Swaps on a Minibinder for an Hpt Domain

The target is an Hpt domain-containing protein from Cohaesibacter; such domains typically pass phosphoryl groups along signaling relays through a histidine. No binding has been measured here: every structure and every outcome below is a computed prediction.

Target sequence: MIERLRALIARHCETLRRELVEIELSIDTLCQDPEASDELKRHVIARSHKLKGGSGTIGFKDISASAARLERLLKMTLEISGPVADETLTEIRKEKETLADLIGAVRPEQSGLFDVQLPTSPSSGPNRLADDDGQTKLRSAS

Starting design, an 87-residue minibinder: HLSRKERLQQKAMKLIEKDPLVVALIKASPIRRKVLLRFLDWVSTMEEDLTEAEIQEQLEELVFFFKARIIKLANAGDKDEAEEDDQ

Modelled complex:
């Protein structure tokens, strides 16, 4: 159980790295065009929101907090019509760098879930000495 | 008739409800209920181009992480982990 949880955490560290690449590309595009479309902004907001939820779920609080700050900064760009202020772009770039540093250094041991022991109830696994198949009546009817 | 978002959330809830300990821990704390709601909201953002088998596999994996998070919160007395309220 703990080894399964740790293996899943390690796999998701790779997922975080891939998500970062997409976010970085989108932010670089947004920062090079002060009149970037609202569609691009919403896309990066959605990806940042997804990264916030995903990293939080797998136990990386610092990554989740950085993604949340990035999401908030990006949402500000939609609240004000017109070109994104240089000051806001600077804060977005800075938070992107923070997020990149955190994900670039990510290791499974940094997850708050790494050492959690799930109280595996044997009744869940040996619900029955195969009595999950004891519902054979339903199978024979199907 | 359930939307895709509602179907994903319902599937996740069914998986969670199979673990009576985790259910009891969620019911005992408003903080853990908030964590559940944020988790369900995030689950609804799952990729759209997945087969039903892939969806089920990913949901089982995500629920596994969620259960671990609930147990950690309960062991820590709900400290600090709930400060990340959704905007």
């Amino acid at each position: 159980m703990i080894e399964r949880l740790r293996a899943l955490i390690a796999r998701h560290c790779e997922t975080l790295r891939r998500e970062l690449v997409e976010i970085e590309l989108s932010i670089d595009t947004l920062c090079q065009d002060p009149e970037a479309s609202d569609e691009l902004k919403r896309h990066v907001i959605a990806r940042s929101h997804k990264l916030k939820g995903g990293s939080g779920t797998i136990g990386f609080k610092d990554i989740s907090a950085s993604a949340a700050r990035l999401e908030r900064l990006l949402k500000m760009t939609l609240e004000i019509s017109g070109p994104v202020a240089d000051e806001t772009l600077t804060e977005i770039r800075k938070e992107k760098e923070t997020l990149a540093d955190l994900i670039g250094a990510v290791r499974p041991e940094q997850s708050g879930l790494f050492d959690v022991q799930l109280p595996t109830s044997p009744s869940s696994g040996p619900n029955r000495l195969a009595d999950d198949d004891g519902q054979t009546k339903l199978r024979s009817a199907s | 008739h359930l939307s895709r978002k509602e179907r994903l959330q319902q599937k996740a809830m069914k998986l969670i409800e199979k673990d009576p300990l985790v259910v009891a821990l969620i019911k005992a704390s408003p903080i853990r209920r908030k964590v559940l709601l944020r988790f369900l909201d995030w689950v609804s953002t799952m990729e759209e181009d997945l087969t039903e088998a892939e969806i089920q596999e990913q949901l089982e994996e995500l629920v596994f992480f969620f259960k671990a998070r609930i147990i950690k919160l309960a062991n820590a007395g709900d400290k600090d982990e709930a400060e990340e309220d959704d905007q």

In the modelled complex, the binder's helix 4 does most of the work. Its F64 and F65 sit among the target's L5, L8, I9 and I58, while A68, I71 and K72 run along the loop from G112 to P119. At the other side of the interface, helix 3 places F39 against T57 and W42 over K50, G53, G54 and T57. E47, in the loop between these helices, forms a salt bridge with K50, and E61 forms another with R11. In each trial, swaps are made on the template, meaning the best design so far.

Q: Take W42N, F64Q and F65W together. Describe the predicted binding consequence of this variant.

A: Decline, and a large one. In the template, W42 covers K50, G53, G54 and T57, F64 fills a greasy patch around L5 and L8, and F65 reaches L5, L8, I9 and I58. The model finds no placement it trusts for the variant, so no new contacts can be read. Putting polar N and Q where large aromatic rings sat probably costs hydrophobic contact, but the share of each swap is unknown. The template stays as it was.

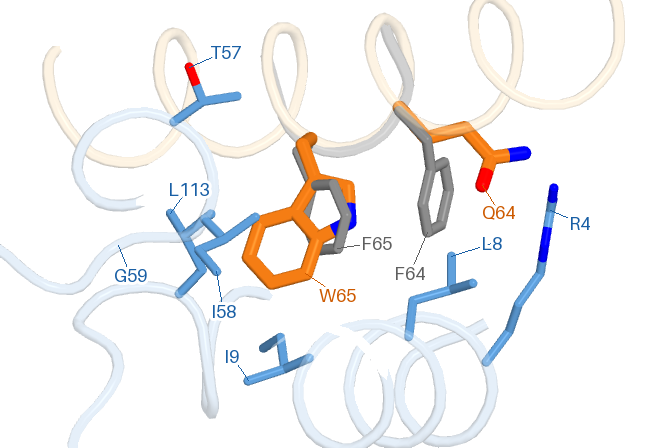
Close-up of F65W and F64Q laid onto the earlier design's pose, with old side chains gray, new ones orange and target residues R4, L8, I9, T57, I58, G59 and L113 blue. Here and below, any dashes link polar atoms that lie close in one sampled model; the discussion ignores those that don't recur across predictions.

Q: Suppose V35A, in helix 3, were present. Would this be a poorer predicted binder of the target?

A: No, a better one. Neither V35 nor A35 has a steady contact with the target, so any benefit is indirect. Elsewhere, W42 gains I58, T45 gains K50 and R69 gains an H-bond to the backbone of G56, while F65 loses T57. Why a smaller side chain at 35 would bring this about is not something the contacts show. A35 is carried forward in the new template.

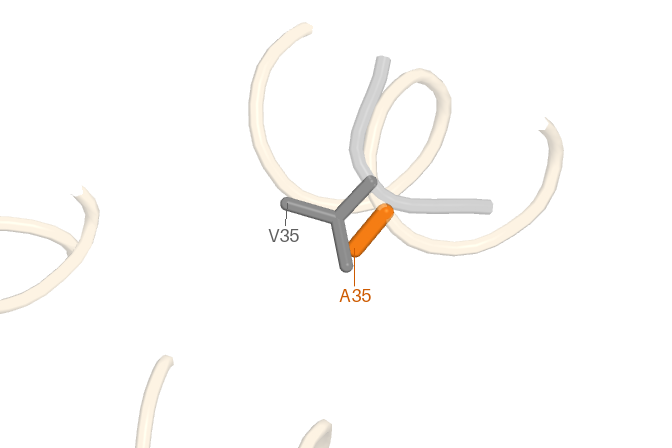
Close-up of V35A, with no target residue close enough to be drawn.

Q: In terms of predicted binding, is E47Q an improvement or a regression over the template?

A: A regression, and a large one. E47 sits in the loop after helix 3 and pairs its negative charge with the target's K50. Q is similar in size but neutral, so it cannot form that salt bridge, which is a likely reason for the drop. The variant has no trustworthy modelled placement. E47 stays in the template.

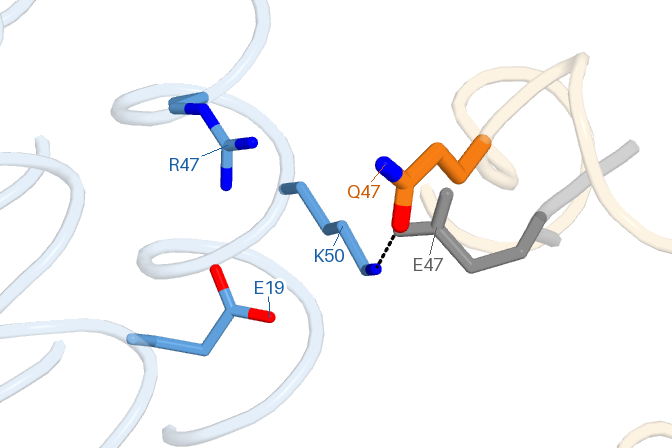
Close-up of E47Q with target residues E19, R47 and K50.

Q: Briefly: L21I, F39V and D41E together, and predicted binding?

A: Impairs it, plainly. L21 in helix 2 rests on the target's P119, but I21 meets S121 and P122 instead. V39 only grazes T57, where F39 made fuller contact; a smaller side chain offers less surface. E41 keeps D41's H-bond to H49 and adds contact with it. The whole pose shifts and W42 loses I58. The three swaps came together, so the loss cannot be pinned on one, and the template is unchanged.

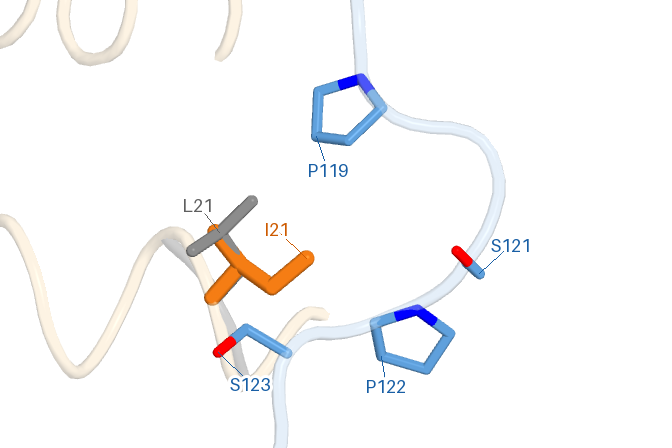
Close-up of L21I, with the old binder laid onto the new pose and target residues P119, S121, P122 and S123.

Q: Does the F39G variant still hold onto the target as well as the template, by prediction?

A: No, it is expected to hold on less well. G has no side chain to replace the ring that rested on T57, and this swap is tested alone. The pose shifts: F65 picks up T57 and L113, and R69 picks up L113, but D41 loses its H-bond to H49 and W42 loses G54 and I58. The gains evidently do not make up for the losses. F39 stays.

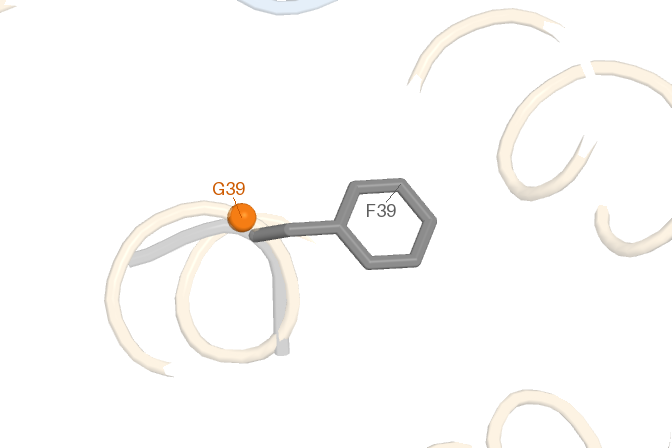
Close-up of F39G, with the old binder laid onto the new pose and no target residue close enough to be drawn.

Q: I'm deciding whether to order the variant with F39W, T45V and F65Y. Is it predicted to bind better or worse than the template?

A: Worse; predicted binding drops a long way. Before the swaps, F39 touches T57, T45 lies against K50, and F65 sits among L5, L8, I9 and I58. Afterward the model settles on no reliable placement. Y65 brings a polar hydroxyl to a greasy site, which may not help, but with three swaps at once the cause stays open. The template keeps all three original residues.

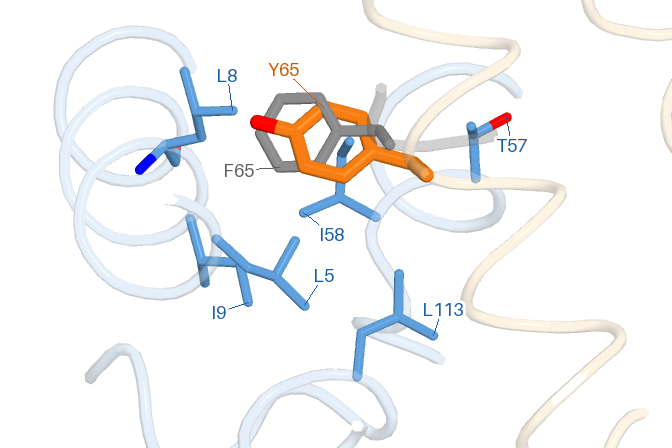
Close-up of F65Y with target residues L5, L8, I9, T57, I58 and L113.

Q: Describe the predicted binding consequence of the F64G variant.

A: Decline, again a large one. In helix 4, F64 presses against the target's R4, L5, L8 and L118. G leaves that space empty, and the model no longer finds a dependable placement. As the only change, it points to F64 itself: losing a large hydrophobic ring probably removes much of the local contact. F64 remains.

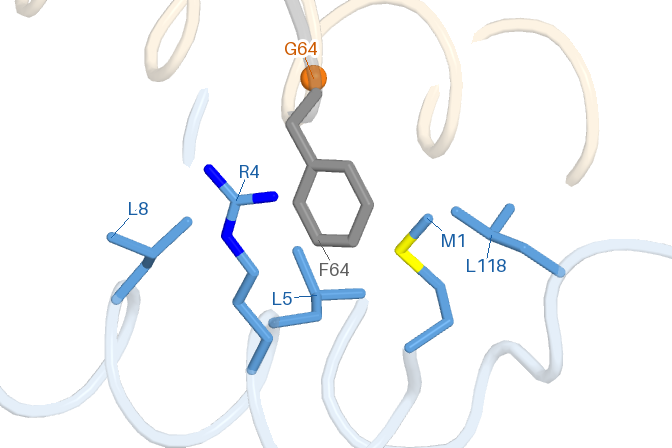
Close-up of F64G with target residues M1, R4, L5, L8 and L118.

Q: Suppose F64G, F65I and A68V were all present. Would this be a poorer predicted binder of the target?

A: Yes, a far poorer one. F64 and F65 both contact L5 and L8, and A68 beside them touches L5 and L113. The variant yields no placement worth reading. F64G was already very harmful alone, so this result says little about I65 or V68 separately. The template does not change.

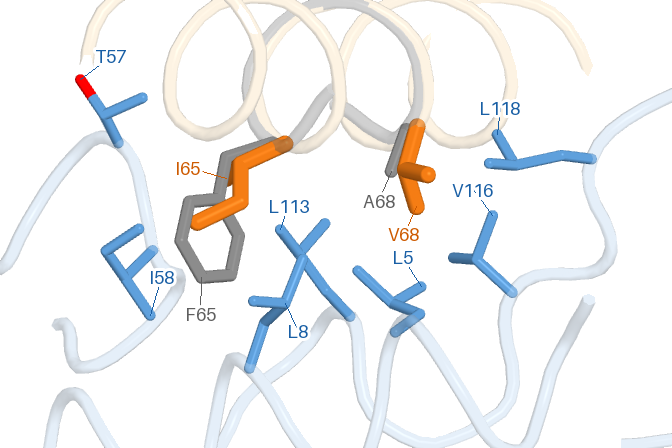
Close-up of F65I and A68V laid onto the earlier design's pose, with target residues L5, L8, T57, I58, L113, V116 and L118.

Q: In terms of predicted binding, is F39M an improvement or a regression over the template?

A: A regression, and a large one. M is hydrophobic but lacks the aromatic ring, and M39 makes no steady contact with the target where F39 met T57. The pose shifts and W42 loses I58. The contacts do not explain why M fares even worse than G did here. F39 is kept.

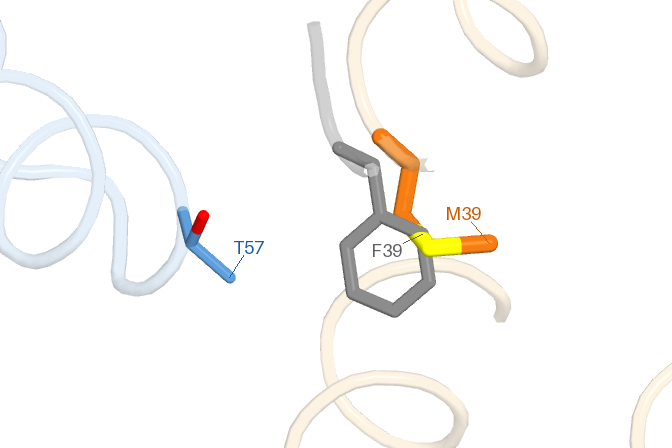
Close-up of F39M with target residue T57.

Q: Briefly: A68L and predicted binding?

A: Impairs it badly. A68 is a small residue in helix 4, tucked against L5 and L113. L is also hydrophobic but much bulkier, so crowding is the likely trouble. No credible placement emerges from the model, which leaves that reason an inference. A68 stays in the template.

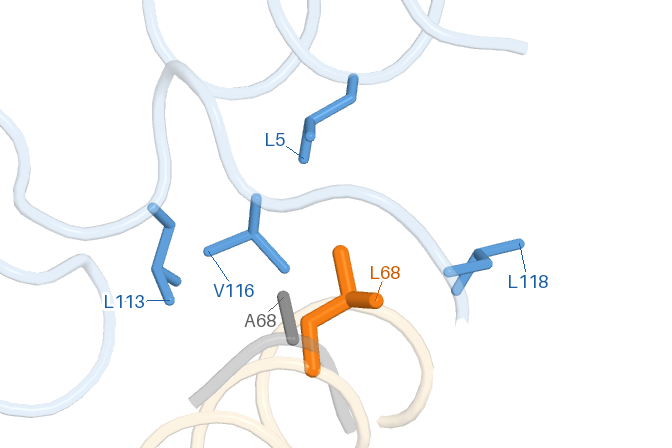
Close-up of A68L with target residues L5, L113, V116 and L118.

Q: Does the variant with L25R, E47D and L62R still hold onto the target as well as the template, by prediction?

A: Yes, and far better. D47 keeps the negative charge and now forms salt bridges with both R47 and K50 of the target, where E47 paired with K50 alone. R25, in helix 2, touches nothing on the target, as L25 did before it. R62, in helix 4, lies near K50, a like charge that should not help by itself. L21 loses P119, and R69 loses its H-bond to G56. The extra salt bridge is a plausible contributor, but the three swaps are not separated. All three go into the new template.

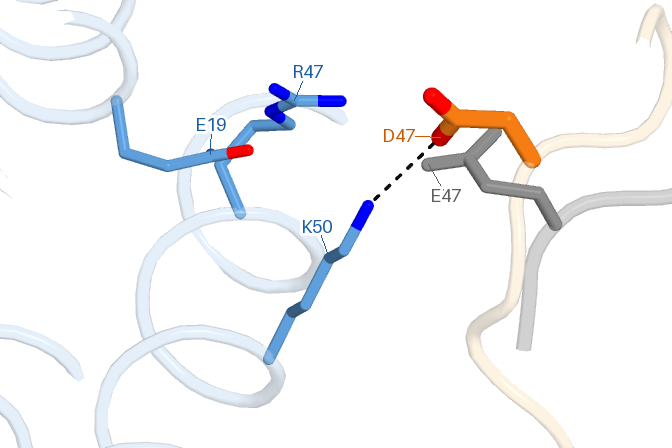
Close-up of E47D with target residues E19, R47 and K50.

Q: I'm deciding whether to order the variant with L21Y, E61P and F65Y. Is it predicted to bind better or worse than the template?

A: Worse; predicted binding drops. Y21 regains P119, and Y65 keeps the contacts of F65 while adding L113 and an H-bond to the backbone of L8. P61 still touches L8 but has no charge to pair with R11, so that salt bridge goes. The pose shifts, E60 pairs with R4, R69 meets T57, and K72 loses L113. The lost charge pair may matter, though the swaps came as a set. The template is unchanged.

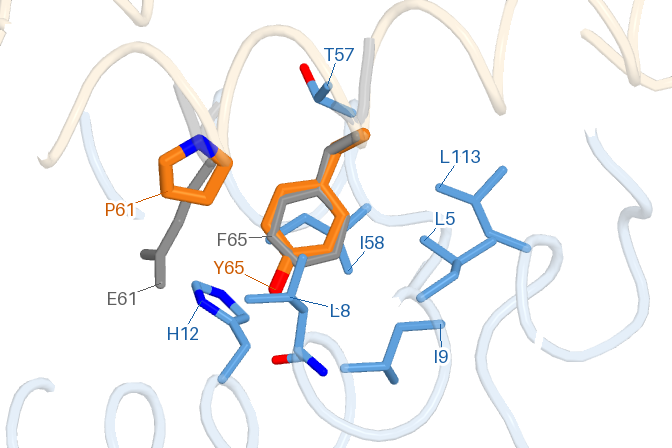
Close-up of F65Y and E61P with target residues L5, L8, I9, H12, T57, I58 and L113.

Q: Describe the predicted binding consequence of the D47M variant.

A: Decline, and a large one. M47 has no charge, so both salt bridges, to the target's R47 and K50, disappear. The pose shifts: L21 meets P119, M46 meets K50 and E61 H-bonds to H12, yet D41 loses its H-bond to H49, W42 loses I58 and T45 loses K50. With only one swap made, the missing negative charge is the likeliest reason. D47 stays.

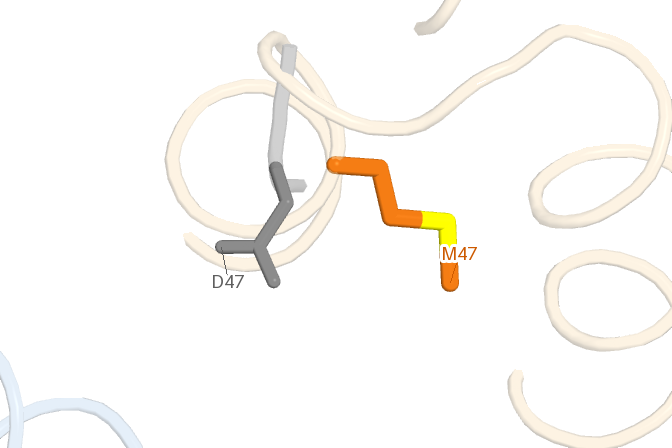
Close-up of D47M, with the old binder laid onto the new pose and no target residue close enough to be drawn.

Q: Suppose F39T, D41Q and F66L were present. Would this be a poorer predicted binder of the target?

A: Yes, a far poorer one. D41 H-bonds to H49 and lies against it, while Q41 has no steady contact. T39 only skims T57, as F39 does in this template, and L66 loses F66's own slight touch there. The pose shifts, with W42 gaining H12 and losing G53. The lost H49 contact is the clearest change, but no single swap can be blamed. The template stands.

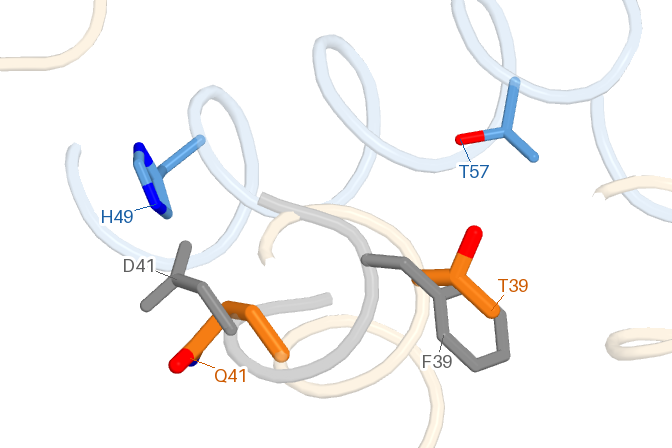
Close-up of D41Q and F39T with target residues H49 and T57.

Q: In terms of predicted binding, is F65H an improvement or a regression over the template?

A: A regression, and a large one. F65 sits among L5, L8, I9 and I58, all hydrophobic. H is also a ring, but a polar one, and probably suits such surroundings poorly. The model offers no placement to rely on. Since this swap is made alone, it marks F65 as important. F65 stays.

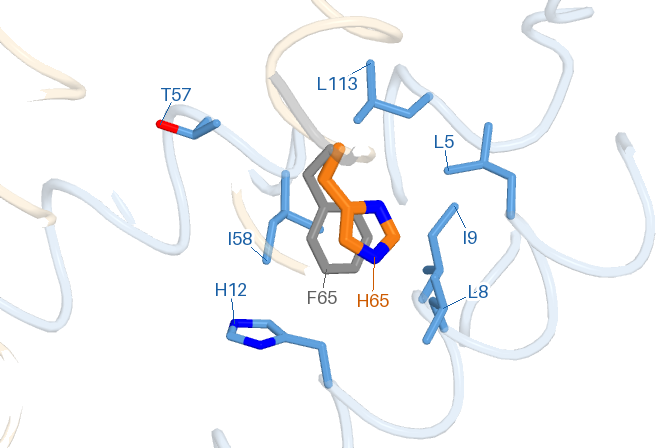
Close-up of F65H laid onto the earlier design's pose, with target residues L5, L8, I9, H12, T57, I58 and L113.

Q: Briefly: E84T and predicted binding?

A: No real effect. E84, in helix 5, just brushes G56 and K61, and T84 touches nothing steadily. R69 gains T57. So little contact was at stake that a neutral result is unsurprising. The template keeps E84.

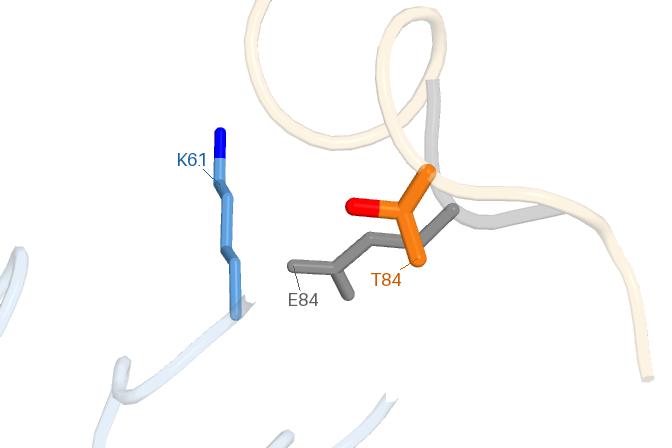
Close-up of E84T, with the old binder laid onto the new pose and target residue K61.

The overall best is therefore the template that carries V35A, L25R, E47D and L62R, predicted to be far better than the start.

Best design: HLSRKERLQQKAMKLIEKDPLVVARIKASPIRRKALLRFLDWVSTMDEDLTEAEIQEQLEERVFFFKARIIKLANAGDKDEAEEDDQ

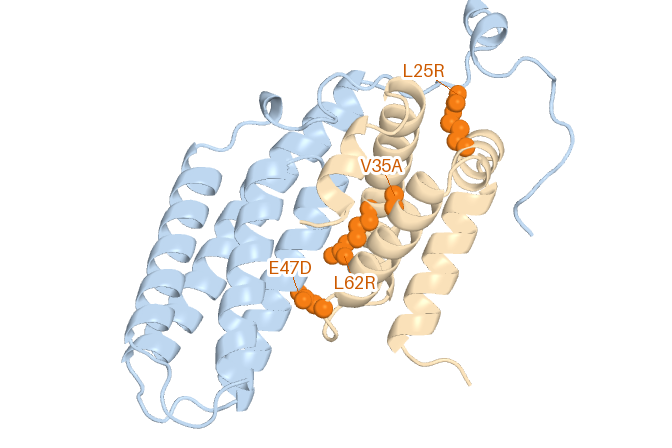
The whole final complex, with the target pale blue, the binder pale orange and the side chains that differ from the start shown as orange spheres.

What do the predictions favor against this target? Above all, a hydrophobic helix face set against L5, L8, I9 and I58. F64 and F65 carry it: G at 64 and H at 65 each fail alone, and no other replacement tried at either position, always in company, did better. Next to them, position 68 favors a small residue; L fails alone, and V failed only alongside other swaps.

The second need is negative charge facing the target's R47 and K50. At position 47, neutral Q and M both fail alone, while D arrived with the largest gain, though two other swaps came with it. E61 facing R11 and D41 facing H49 look worth keeping, but they were changed only in groups.

On helix 3, F39 is best left alone: G and M each hurt, even though its contact with T57 is modest. W42 has broad contacts, but its one replacement came in a group, so its importance is likely rather than shown. The predictions advise against emptying the hydrophobic patch, making it polar, crowding position 68, or neutralizing position 47. Residues away from the interface can still matter, as V35A suggests, for reasons the contacts do not reveal.